# Antibody Fv substitutions against a bacterial stress-response A/B barrel protein

The target is a stress-response A/B barrel domain-containing protein from Bacteria.

Target sequence: MIKHLVLFQFKEPKLKALDEAAAQLKALLGVVPSLRSMEVGVDFVKSERSMDLSLIATFDDEAGLEAYIHHPAHQEVATFIKAHALLSKACDYQF

Starting design, an antibody Fv with each chain numbered sequentially from its first residue: VH: QVQLQQSGAELVKPGASVKLSCKASGYTSKFPDTNWVRQRPEQGLEWIGWIGTISGLTQYNEKFKGKATLTTDTSSSTAYMQLSRLTSEDSAVYFCARDDYYDDTVYWGQGTLVTVSA VL: DIVMTQSPATLSVTPGDRVSLSCRASQSINYALHWYQQKSHESPRLLIKYASTLDSGIPSRFSGSGSGSDFTLSINSVEPEDVGVYYCQNPNPEGITFGAGTKLELK

Predicted complex (target, then binder):
Amino acid sequence: MIKHLVLFQFKEPKLKALDEAAAQLKALLGVVPSLRSMEVGVDFVKSERSMDLSLIATFDDEAGLEAYIHHPAHQEVATFIKAHALLSKACDYQF
Amino acid sequence: QVQLQQSGAELVKPGASVKLSCKASGYTSKFPDTNWVRQRPEQGLEWIGWIGTISGLTQYNEKFKGKATLTTDTSSSTAYMQLSRLTSEDSAVYFCARDDYYDDTVYWGQGTLVTVSA
Amino acid sequence: DIVMTQSPATLSVTPGDRVSLSCRASQSINYALHWYQQKSHESPRLLIKYASTLDSGIPSRFSGSGSGSDFTLSINSVEPEDVGVYYCQNPNPEGITFGAGTKLELK
Repeated sequence: MIKHLVLFQFKEPKLKALDEAAAQLKALLGVVPSLRSMEVGVDFVKSERSMDLSLIATFDDEAGLEAYIHHPAHQEVATFIKAHALLSKACDYQF
Repeated sequence: QVQLQQSGAELVKPGASVKLSCKASGYTSKFPDTNWVRQRPEQGLEWIGWIGTISGLTQYNEKFKGKATLTTDTSSSTAYMQLSRLTSEDSAVYFCARDDYYDDTVYWGQGTLVTVSA
Repeated sequence: DIVMTQSPATLSVTPGDRVSLSCRASQSINYALHWYQQKSHESPRLLIKYASTLDSGIPSRFSGSGSGSDFTLSINSVEPEDVGVYYCQNPNPEGITFGAGTKLELK
């Protein structure tokens, strides 16, 4: 199985955008066939090294991750997030 | 840094086929898509299609279905476009461009001039 | 397909001018709008991604705004090197489309 972890830092003002991004990401579960699980969290520490939002998603394999990346529902969410994010970092690994 | 190197200019007869190449170097991303774009003389940009590097998944502009065929060779980091049944209207510069979910930008090749002469 | 309509077709300017280029999508594309610059005999260059985010290395005199179906590229003080054609793009992988371009030229 594959774990897809992404951390985002958002542009200011960000509270509404974070709430919307979290809701849109969670809504992908059950819509994207290859998506096995989706956990979304908003950071509460707010330190110098903290990011604003995280997702942790799981897939059966790399083909499932690639299908998710190209899925129209995900593309809409990614468009929203990329319009509001300053940066993102990802870690993809087998488990 | 990513660089896209396209194959050299082509001079071909009407009705022939040509296979263009686009080789990436310096690329570490897992899931790049290679897009192909046509620009006829003094005209705008026309998207032809894209191909995913891992799956070979493709999407074509309907206008180019049956004209263009996209393939990829992951081991050489090279994408290909075959253009078939060429006419003078296919004379153009053909660009490749790579975007990727992880890279957050788009890289362009230098373009390949295809001239179809009667 | 989503039709991208750019205006004006040609814009003649003097260095230092503030200019705005319009791009209209035939239906809502939210923020999924890229702007490209193409100088004579060159490959296209990404300027603005997702309506308003500058690509790395793009001068701050360029800015983008808009969402939904109406988008604007602005240059707050045109420089002679900005001569070229500007394209907006719907980058949706189900059907990528470009506008016809706006030619920016010096008076």

Every structure and every binding outcome below is computed, so experiments could show something different.

## VH aspartate 103 to glutamate

Asp103 sat in CDR-H3 of the VH and made no lasting contact with the target. The substitution kept the negative charge and lengthened the side chain by one carbon.

The model put this design ahead: it is more likely to bind than the starting design, and it became the running best. Glu103 still made no steady contact of its own. The one change was elsewhere, where VH Phe31 now also packed against the target's Glu62. That is too little to explain the gain with confidence.

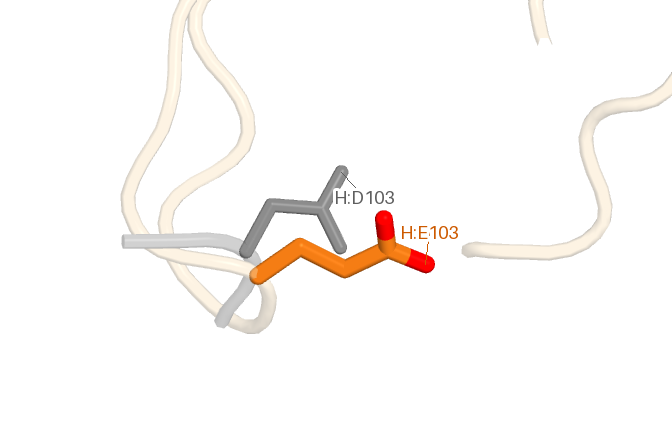
VH aspartate 103 to glutamate, with the old side chain in gray and the new one in orange; no target residue is close enough to be drawn. Throughout, dashed lines are the polar contacts of just the one model drawn; only those that persist from model to model count as bonds in the text.

## VH isoleucine 54 to valine

Ile54, in CDR-H2, lay against the target's Glu66 and also hydrogen-bonded to it through its own backbone. Valine is a slightly smaller side chain of the same greasy kind.

Predicted binding was essentially unchanged, so the running best stayed as it was. Val54 kept both the packing and the backbone hydrogen bond to Glu66. Such a small trim probably altered too little to matter.

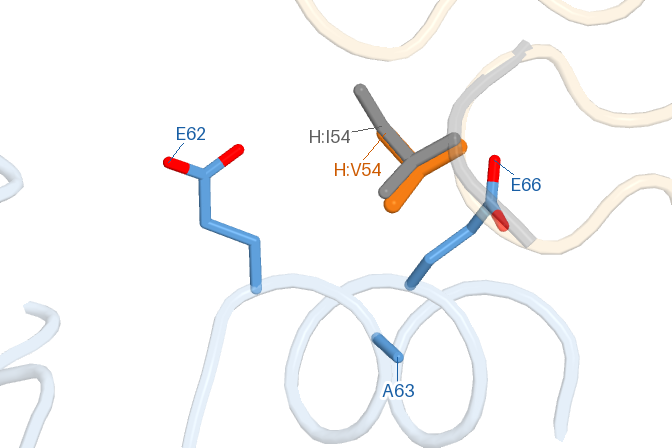
VH isoleucine 54 to valine, with the target's Glu62, Ala63 and Glu66.

## VL threonine 53 to asparagine

Thr53, in CDR-L2 of the VL, only brushed the target's Lys11 and Lys82 in the running best. Asparagine swaps its short hydroxyl side chain for a longer amide.

Predicted affinity was higher, and this design became the running best. Asn53 hydrogen-bonded to Lys11 and, with its side chain, to the backbone of Lys82. The longer polar group likely turned a loose touch into two defined contacts.

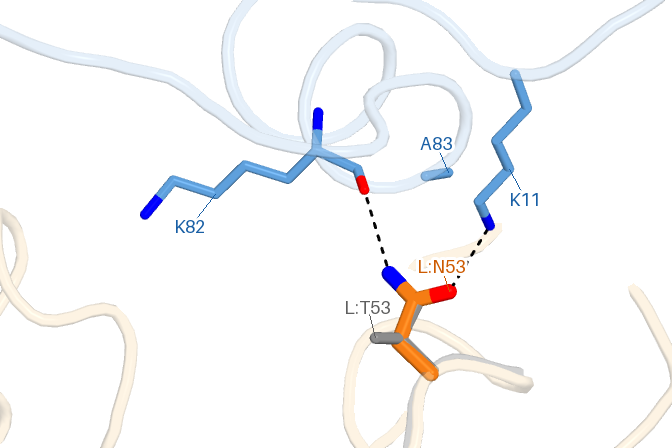
VL threonine 53 to asparagine, with the target's Lys11, Lys82 and Ala83.

## VH tyrosine 101 to methionine

Tyr101, in CDR-H3, packed against the target's Ile69, His74 and Lys82. It also hydrogen-bonded to His74 and, through its own backbone, to Lys82.

This design is expected to be a much weaker binder, and it was not carried forward. Met101 kept the backbone hydrogen bond to Lys82 and some packing on His74, but lost the hydrogen bond to His74 and the packing on Ile69 and Lys82. Methionine has neither an aromatic ring nor a hydroxyl, which probably accounts for much of the loss.

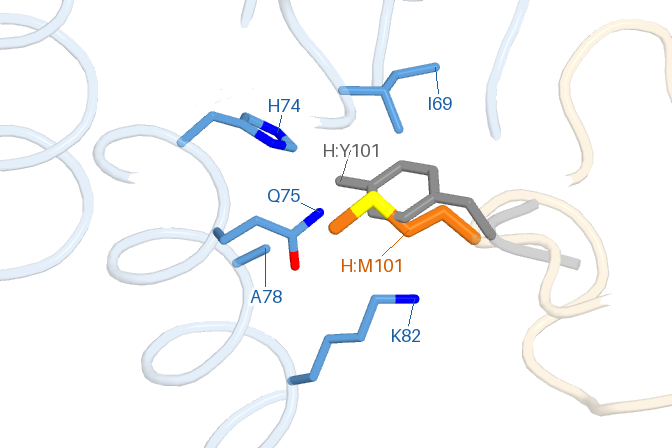
VH tyrosine 101 to methionine, with the target's Ile69, His74, Gln75, Ala78 and Lys82.

## VL proline 93 to leucine

Pro93, in CDR-L3, packed against the target's Gln75. Leucine offers a longer, more flexible hydrophobic side chain and, unlike proline, a backbone NH.

The result was a predicted gain, and the substitution was kept in the new running best. Leu93 packed on both His70 and Gln75 and added a backbone hydrogen bond to Gln75. Greater hydrophobic reach is a likely contributor.

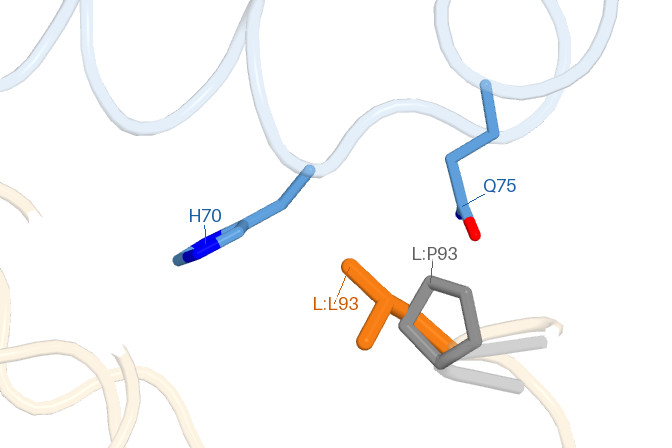
VL proline 93 to leucine, with the target's His70 and Gln75.

## VL proline 91 to serine

Pro91, also in CDR-L3, made only glancing contact with the target's Gln75. Serine is smaller and polar, and lacks proline's rigid ring.

By the model, this design is far less likely to bind, and the running best stood. Ser91 had no steady contact, and its neighbors suffered too: VL Leu93 lost its packing on His70 and its backbone hydrogen bond to Gln75, while VL Glu94 no longer packed on Pro72. Pro91 may matter mainly by holding the loop in shape.

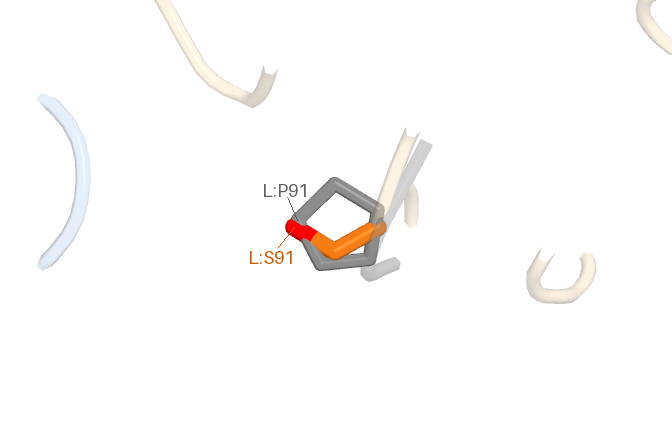
VL proline 91 to serine; no target residue is close enough to be drawn.

## VH tyrosine 102 to isoleucine

Tyr102, in CDR-H3, packed against the target's His4, Ala90 and Asp92 and hydrogen-bonded to Asp92. Isoleucine is hydrophobic but has no ring and no hydroxyl.

There was a large predicted loss, and the design was dropped. The model could not place it against the target with confidence, so no new contacts can be read. Isoleucine cannot supply a side-chain hydrogen bond to Asp92, which is a plausible part of the problem.

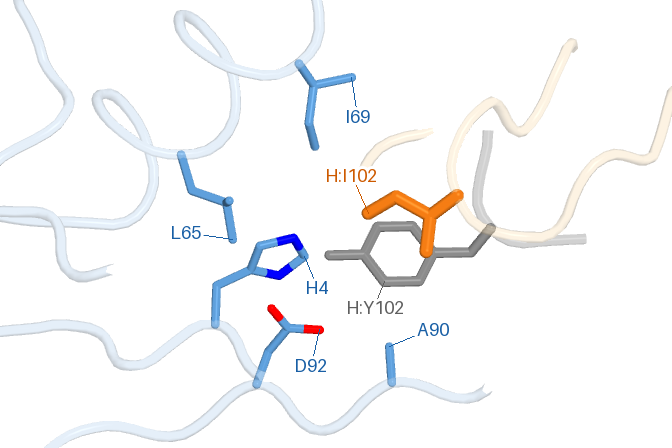
VH tyrosine 102 to isoleucine, with the target's His4, Leu65, Ile69, Ala90 and Asp92.

## VH glycine 52 to proline

Gly52, in CDR-H2, came only loosely near the target's Glu66 and His70. Proline adds a rigid, nonpolar ring.

Predicted binding barely moved, and the running best was retained. Pro52 did pack on Glu66, but a nonpolar ring offers an acid no hydrogen bond or opposite charge, which may be why the extra contact brought no benefit.

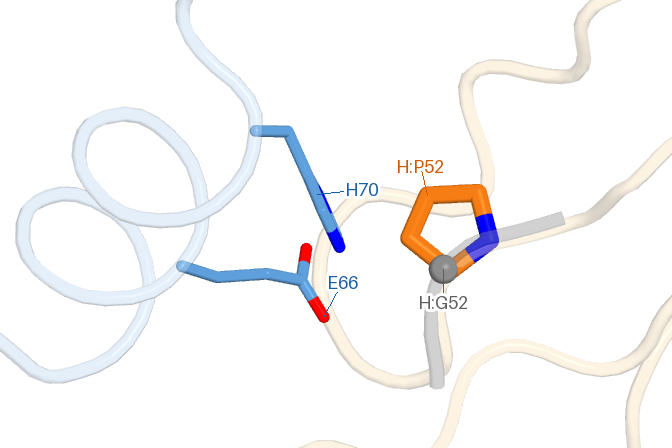
VH glycine 52 to proline, with the target's Glu66 and His70.

## VH isoleucine 54 to tyrosine

This substitution returned to Ile54, with its packing on the target's Glu66 and its backbone hydrogen bond there, and tried a large aromatic side chain.

The model saw no real difference in binding, so nothing was carried forward. Tyr54 touched Glu62 and Glu66 only lightly, and the backbone hydrogen bond was gone. Losing those contacts at little predicted cost suggests that this position contributes modestly.

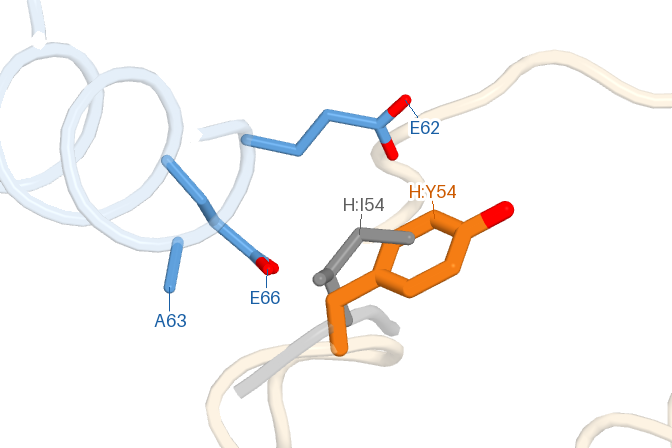
VH isoleucine 54 to tyrosine, with the target's Glu62, Ala63 and Glu66.

## VL alanine 32 to glycine

Ala32, in CDR-L1, packed its small methyl group against the target's Thr79. Glycine removes that methyl.

This design is expected to be a weaker binder, and the running best was unchanged. Gly32 was left with only a faint contact to Thr79. The missing methyl is the simplest explanation, though glycine's added backbone freedom could also play a part.

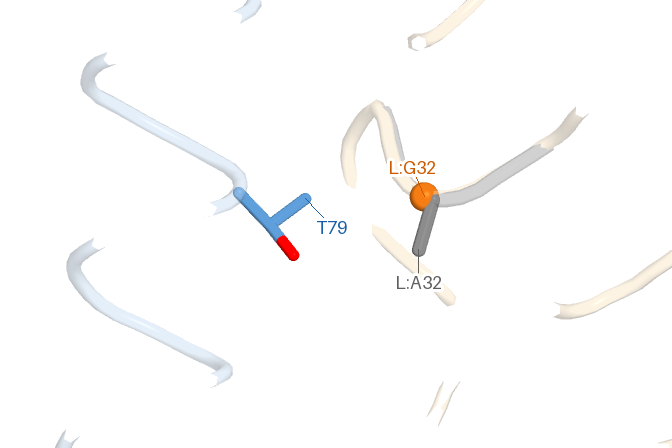
VL alanine 32 to glycine, with the target's Thr79.

## VH aspartate 104 to tyrosine

Asp104, in CDR-H3, formed a salt bridge with the target's Lys82 and packed against it. Tyrosine is bulkier and carries no charge.

Predicted affinity was much lower, and the substitution was rejected. Tyr104 still packed on Lys82 and gained a hydrogen bond to the target's Ser88, but the salt bridge was lost. The new contacts apparently did not make up for the missing negative charge.

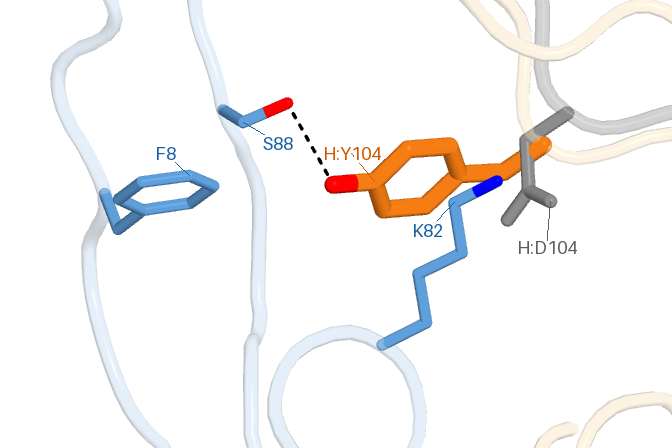
VH aspartate 104 to tyrosine, with the target's Phe8, Lys82 and Ser88.

## VL asparagine 53 to lysine

Asn53, in CDR-L2, hydrogen-bonded to the target's Lys11 and to the backbone of Lys82. Lysine is longer and positively charged.

Predicted binding was weaker, and asparagine stayed in the running best. Lys53 hydrogen-bonded to the backbones of Lys82 and Ala85 but gave up the contact with Lys11. Placing a positive charge near two target lysines was probably unfavorable.

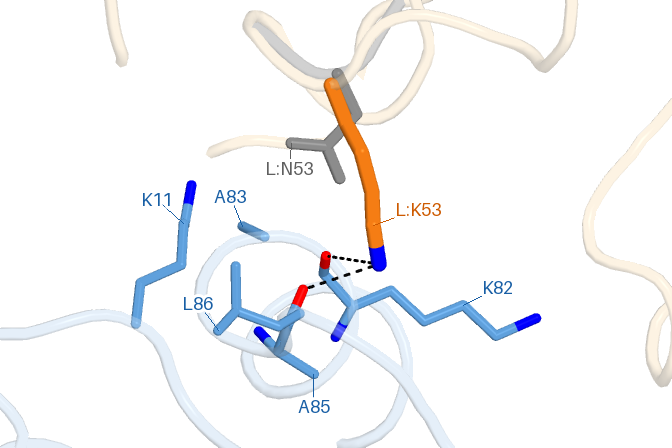
VL asparagine 53 to lysine, with the target's Lys11, Lys82, Ala83, Ala85 and Leu86.

## VH isoleucine 54 to arginine

Here Ile54, which packed on and hydrogen-bonded to the target's Glu66, gave way to a long, positively charged side chain.

The prediction was close to a tie, and the running best remained in place. Arg54 formed salt bridges with Glu62 and Glu66, and VL Ser52 gained a hydrogen bond to Lys11. Against that, VH Thr53 lost its backbone hydrogen bond to Glu66, and VH Asp104 lost its salt bridge with Lys82. These gains and losses may have canceled out.

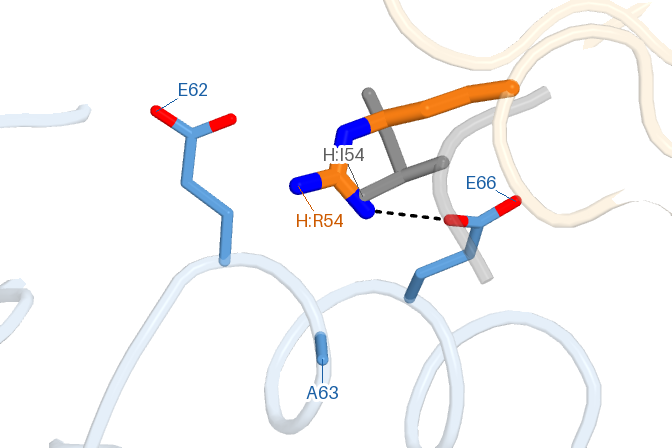
VH isoleucine 54 to arginine, with the target's Glu62, Ala63 and Glu66.

## VH phenylalanine 31 to aspartate, with VH leucine 57 to tyrosine

Phe31, in CDR-H1, packed against the target's Glu62, Leu65, Glu66 and Ile69. Leu57, in CDR-H2, made slight contact with His70. Both were replaced in one design.

The pair produced a predicted loss, and neither substitution was kept. Asp31 and Tyr57 both ended without a steady contact. An acid near Glu62 and Glu66, in place of a hydrophobic ring, looks like a poor match, but the two effects cannot be separated.

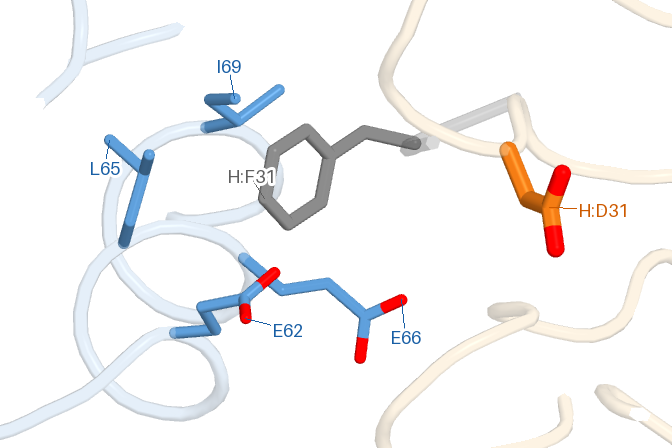
VH phenylalanine 31 to aspartate, with the target's Glu62, Leu65, Glu66 and Ile69.

## VL tyrosine 50 to isoleucine

Tyr50, in CDR-L2, packed against the target's Thr79, Lys82 and Ala83. Isoleucine keeps a hydrophobic side chain but loses the aromatic ring and hydroxyl.

By the model, this design is much less likely to bind, and it was set aside. Ile50 packed on the same three residues, so the local contacts do not explain the drop. The losses lay in the VH: Asp33 gave up its hydrogen bond to His70, and Tyr101 its packing on and backbone hydrogen bond to Lys82. VH Tyr102 gained packing on Ile69.

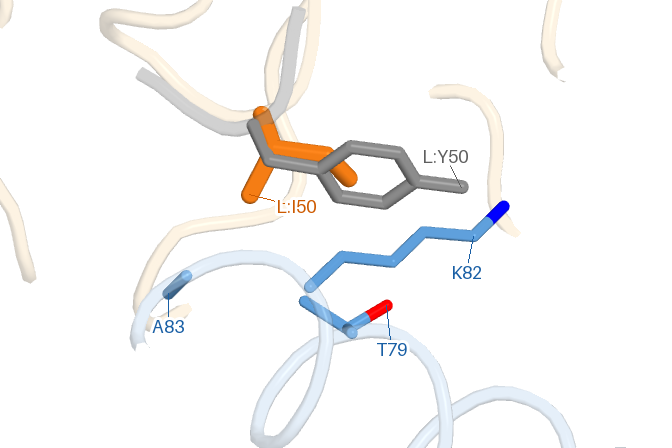
VL tyrosine 50 to isoleucine, with the target's Thr79, Lys82 and Ala83.

## VL tyrosine 50 to valine

The same tyrosine, with its packing on Thr79, Lys82 and Ala83, was next exchanged for a still smaller hydrophobic residue.

Again the model predicted far weaker binding, and Tyr50 stayed. Val50 packed only on Lys82, and VH Tyr101 once more lost its packing on and backbone hydrogen bond to Lys82. Together with the isoleucine result, this suggests that the position needs tyrosine's larger aromatic side chain.

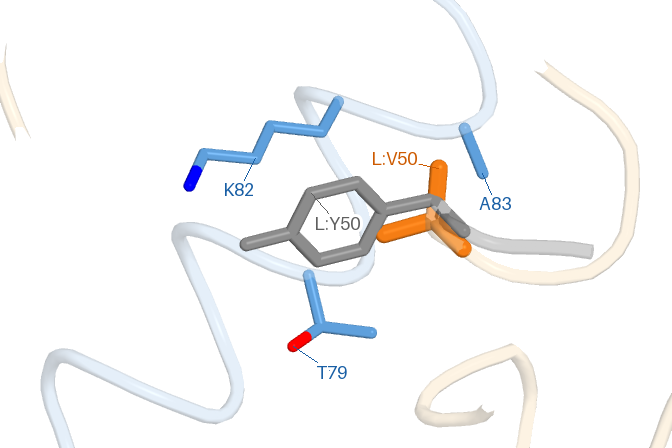
VL tyrosine 50 to valine, with the target's Thr79, Lys82 and Ala83.

## VH glycine 52 to serine, with VL glutamate 94 to glutamine

Gly52, in CDR-H2, had only slight contact with the target's Glu66 and His70. Glu94, in CDR-L3, packed against Pro72. One design changed both, adding a small hydroxyl in the VH and removing a negative charge in the VL.

Predicted binding was stronger, and both substitutions entered the running best. Ser52 hydrogen-bonded to Glu66, Gln94 kept the packing on Pro72, and VH Leu57 now packed on His70. In exchange, VH Phe31 lost its contact with Glu62, and VH Thr53 and Ile54 lost their backbone hydrogen bonds to Glu66. The serine hydrogen bond is a plausible source of the gain, but the glutamine's share is unknown.

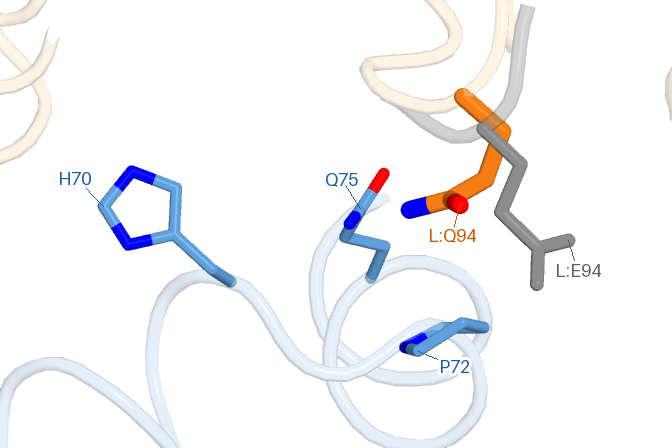
VL glutamate 94 to glutamine, with the target's His70, Pro72 and Gln75.

## The final design

The last running best was the overall best. It carried VH Gly52Ser and Asp103Glu with VL Thr53Asn, Pro93Leu and Glu94Gln, and its predicted binding was far stronger than that of the starting design.

Final design: VH: QVQLQQSGAELVKPGASVKLSCKASGYTSKFPDTNWVRQRPEQGLEWIGWISTISGLTQYNEKFKGKATLTTDTSSSTAYMQLSRLTSEDSAVYFCARDDYYEDTVYWGQGTLVTVSA VL: DIVMTQSPATLSVTPGDRVSLSCRASQSINYALHWYQQKSHESPRLLIKYASNLDSGIPSRFSGSGSGSDFTLSINSVEPEDVGVYYCQNPNLQGITFGAGTKLELK

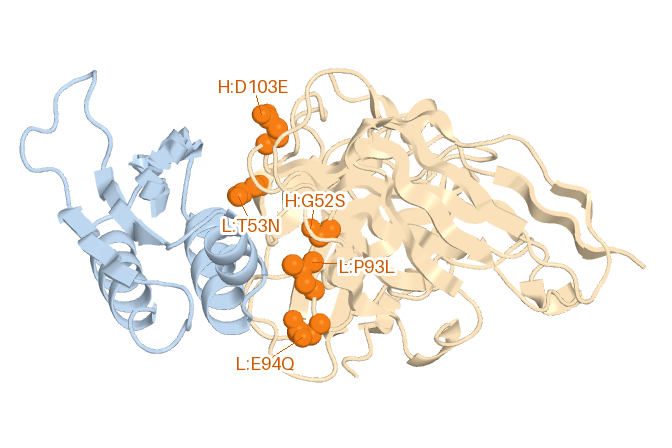
The whole final complex, with the target in pale blue, the binder in pale orange and the side chains that differ from the start as orange spheres.

## What this target wants from a binder

The predictions favor keeping tyrosine at three positions: VH 101, against Ile69, His74 and Lys82; VH 102, against His4, Ala90 and Asp92; and VL 50, against Thr79, Lys82 and Ala83. The aliphatic replacements tried at 102 and 50, and methionine at 101, were all predicted to be much worse.

Charge matters around the target's lysines. VH 104 favors aspartate, which pairs with Lys82, over tyrosine. VL 53 favors asparagine, a neutral hydrogen-bonding side chain, over threonine or a positively charged lysine.

In CDR-L3, the model favors leucine at VL 93 for its reach toward Gln75, and proline at VL 91, perhaps for the loop's shape. VL 32 favors alanine over glycine.

Near Glu62 and Glu66, a hydrophobic VH Phe31 looks preferable to an acid, although aspartate was tried only alongside a change at VH 57. Serine at VH 52 and glutamine at VL 94 are favored as a pair, with their separate effects unresolved; proline at VH 52 made little difference. VH 54 tolerated valine, tyrosine and arginine without a clear change, so it offers little leverage. Glutamate at VH 103 is favored over aspartate, for reasons the contacts do not show.

The main things to avoid are trimming the key tyrosines, removing the acid that faces Lys82, and adding positive charge beside Lys11 and Lys82.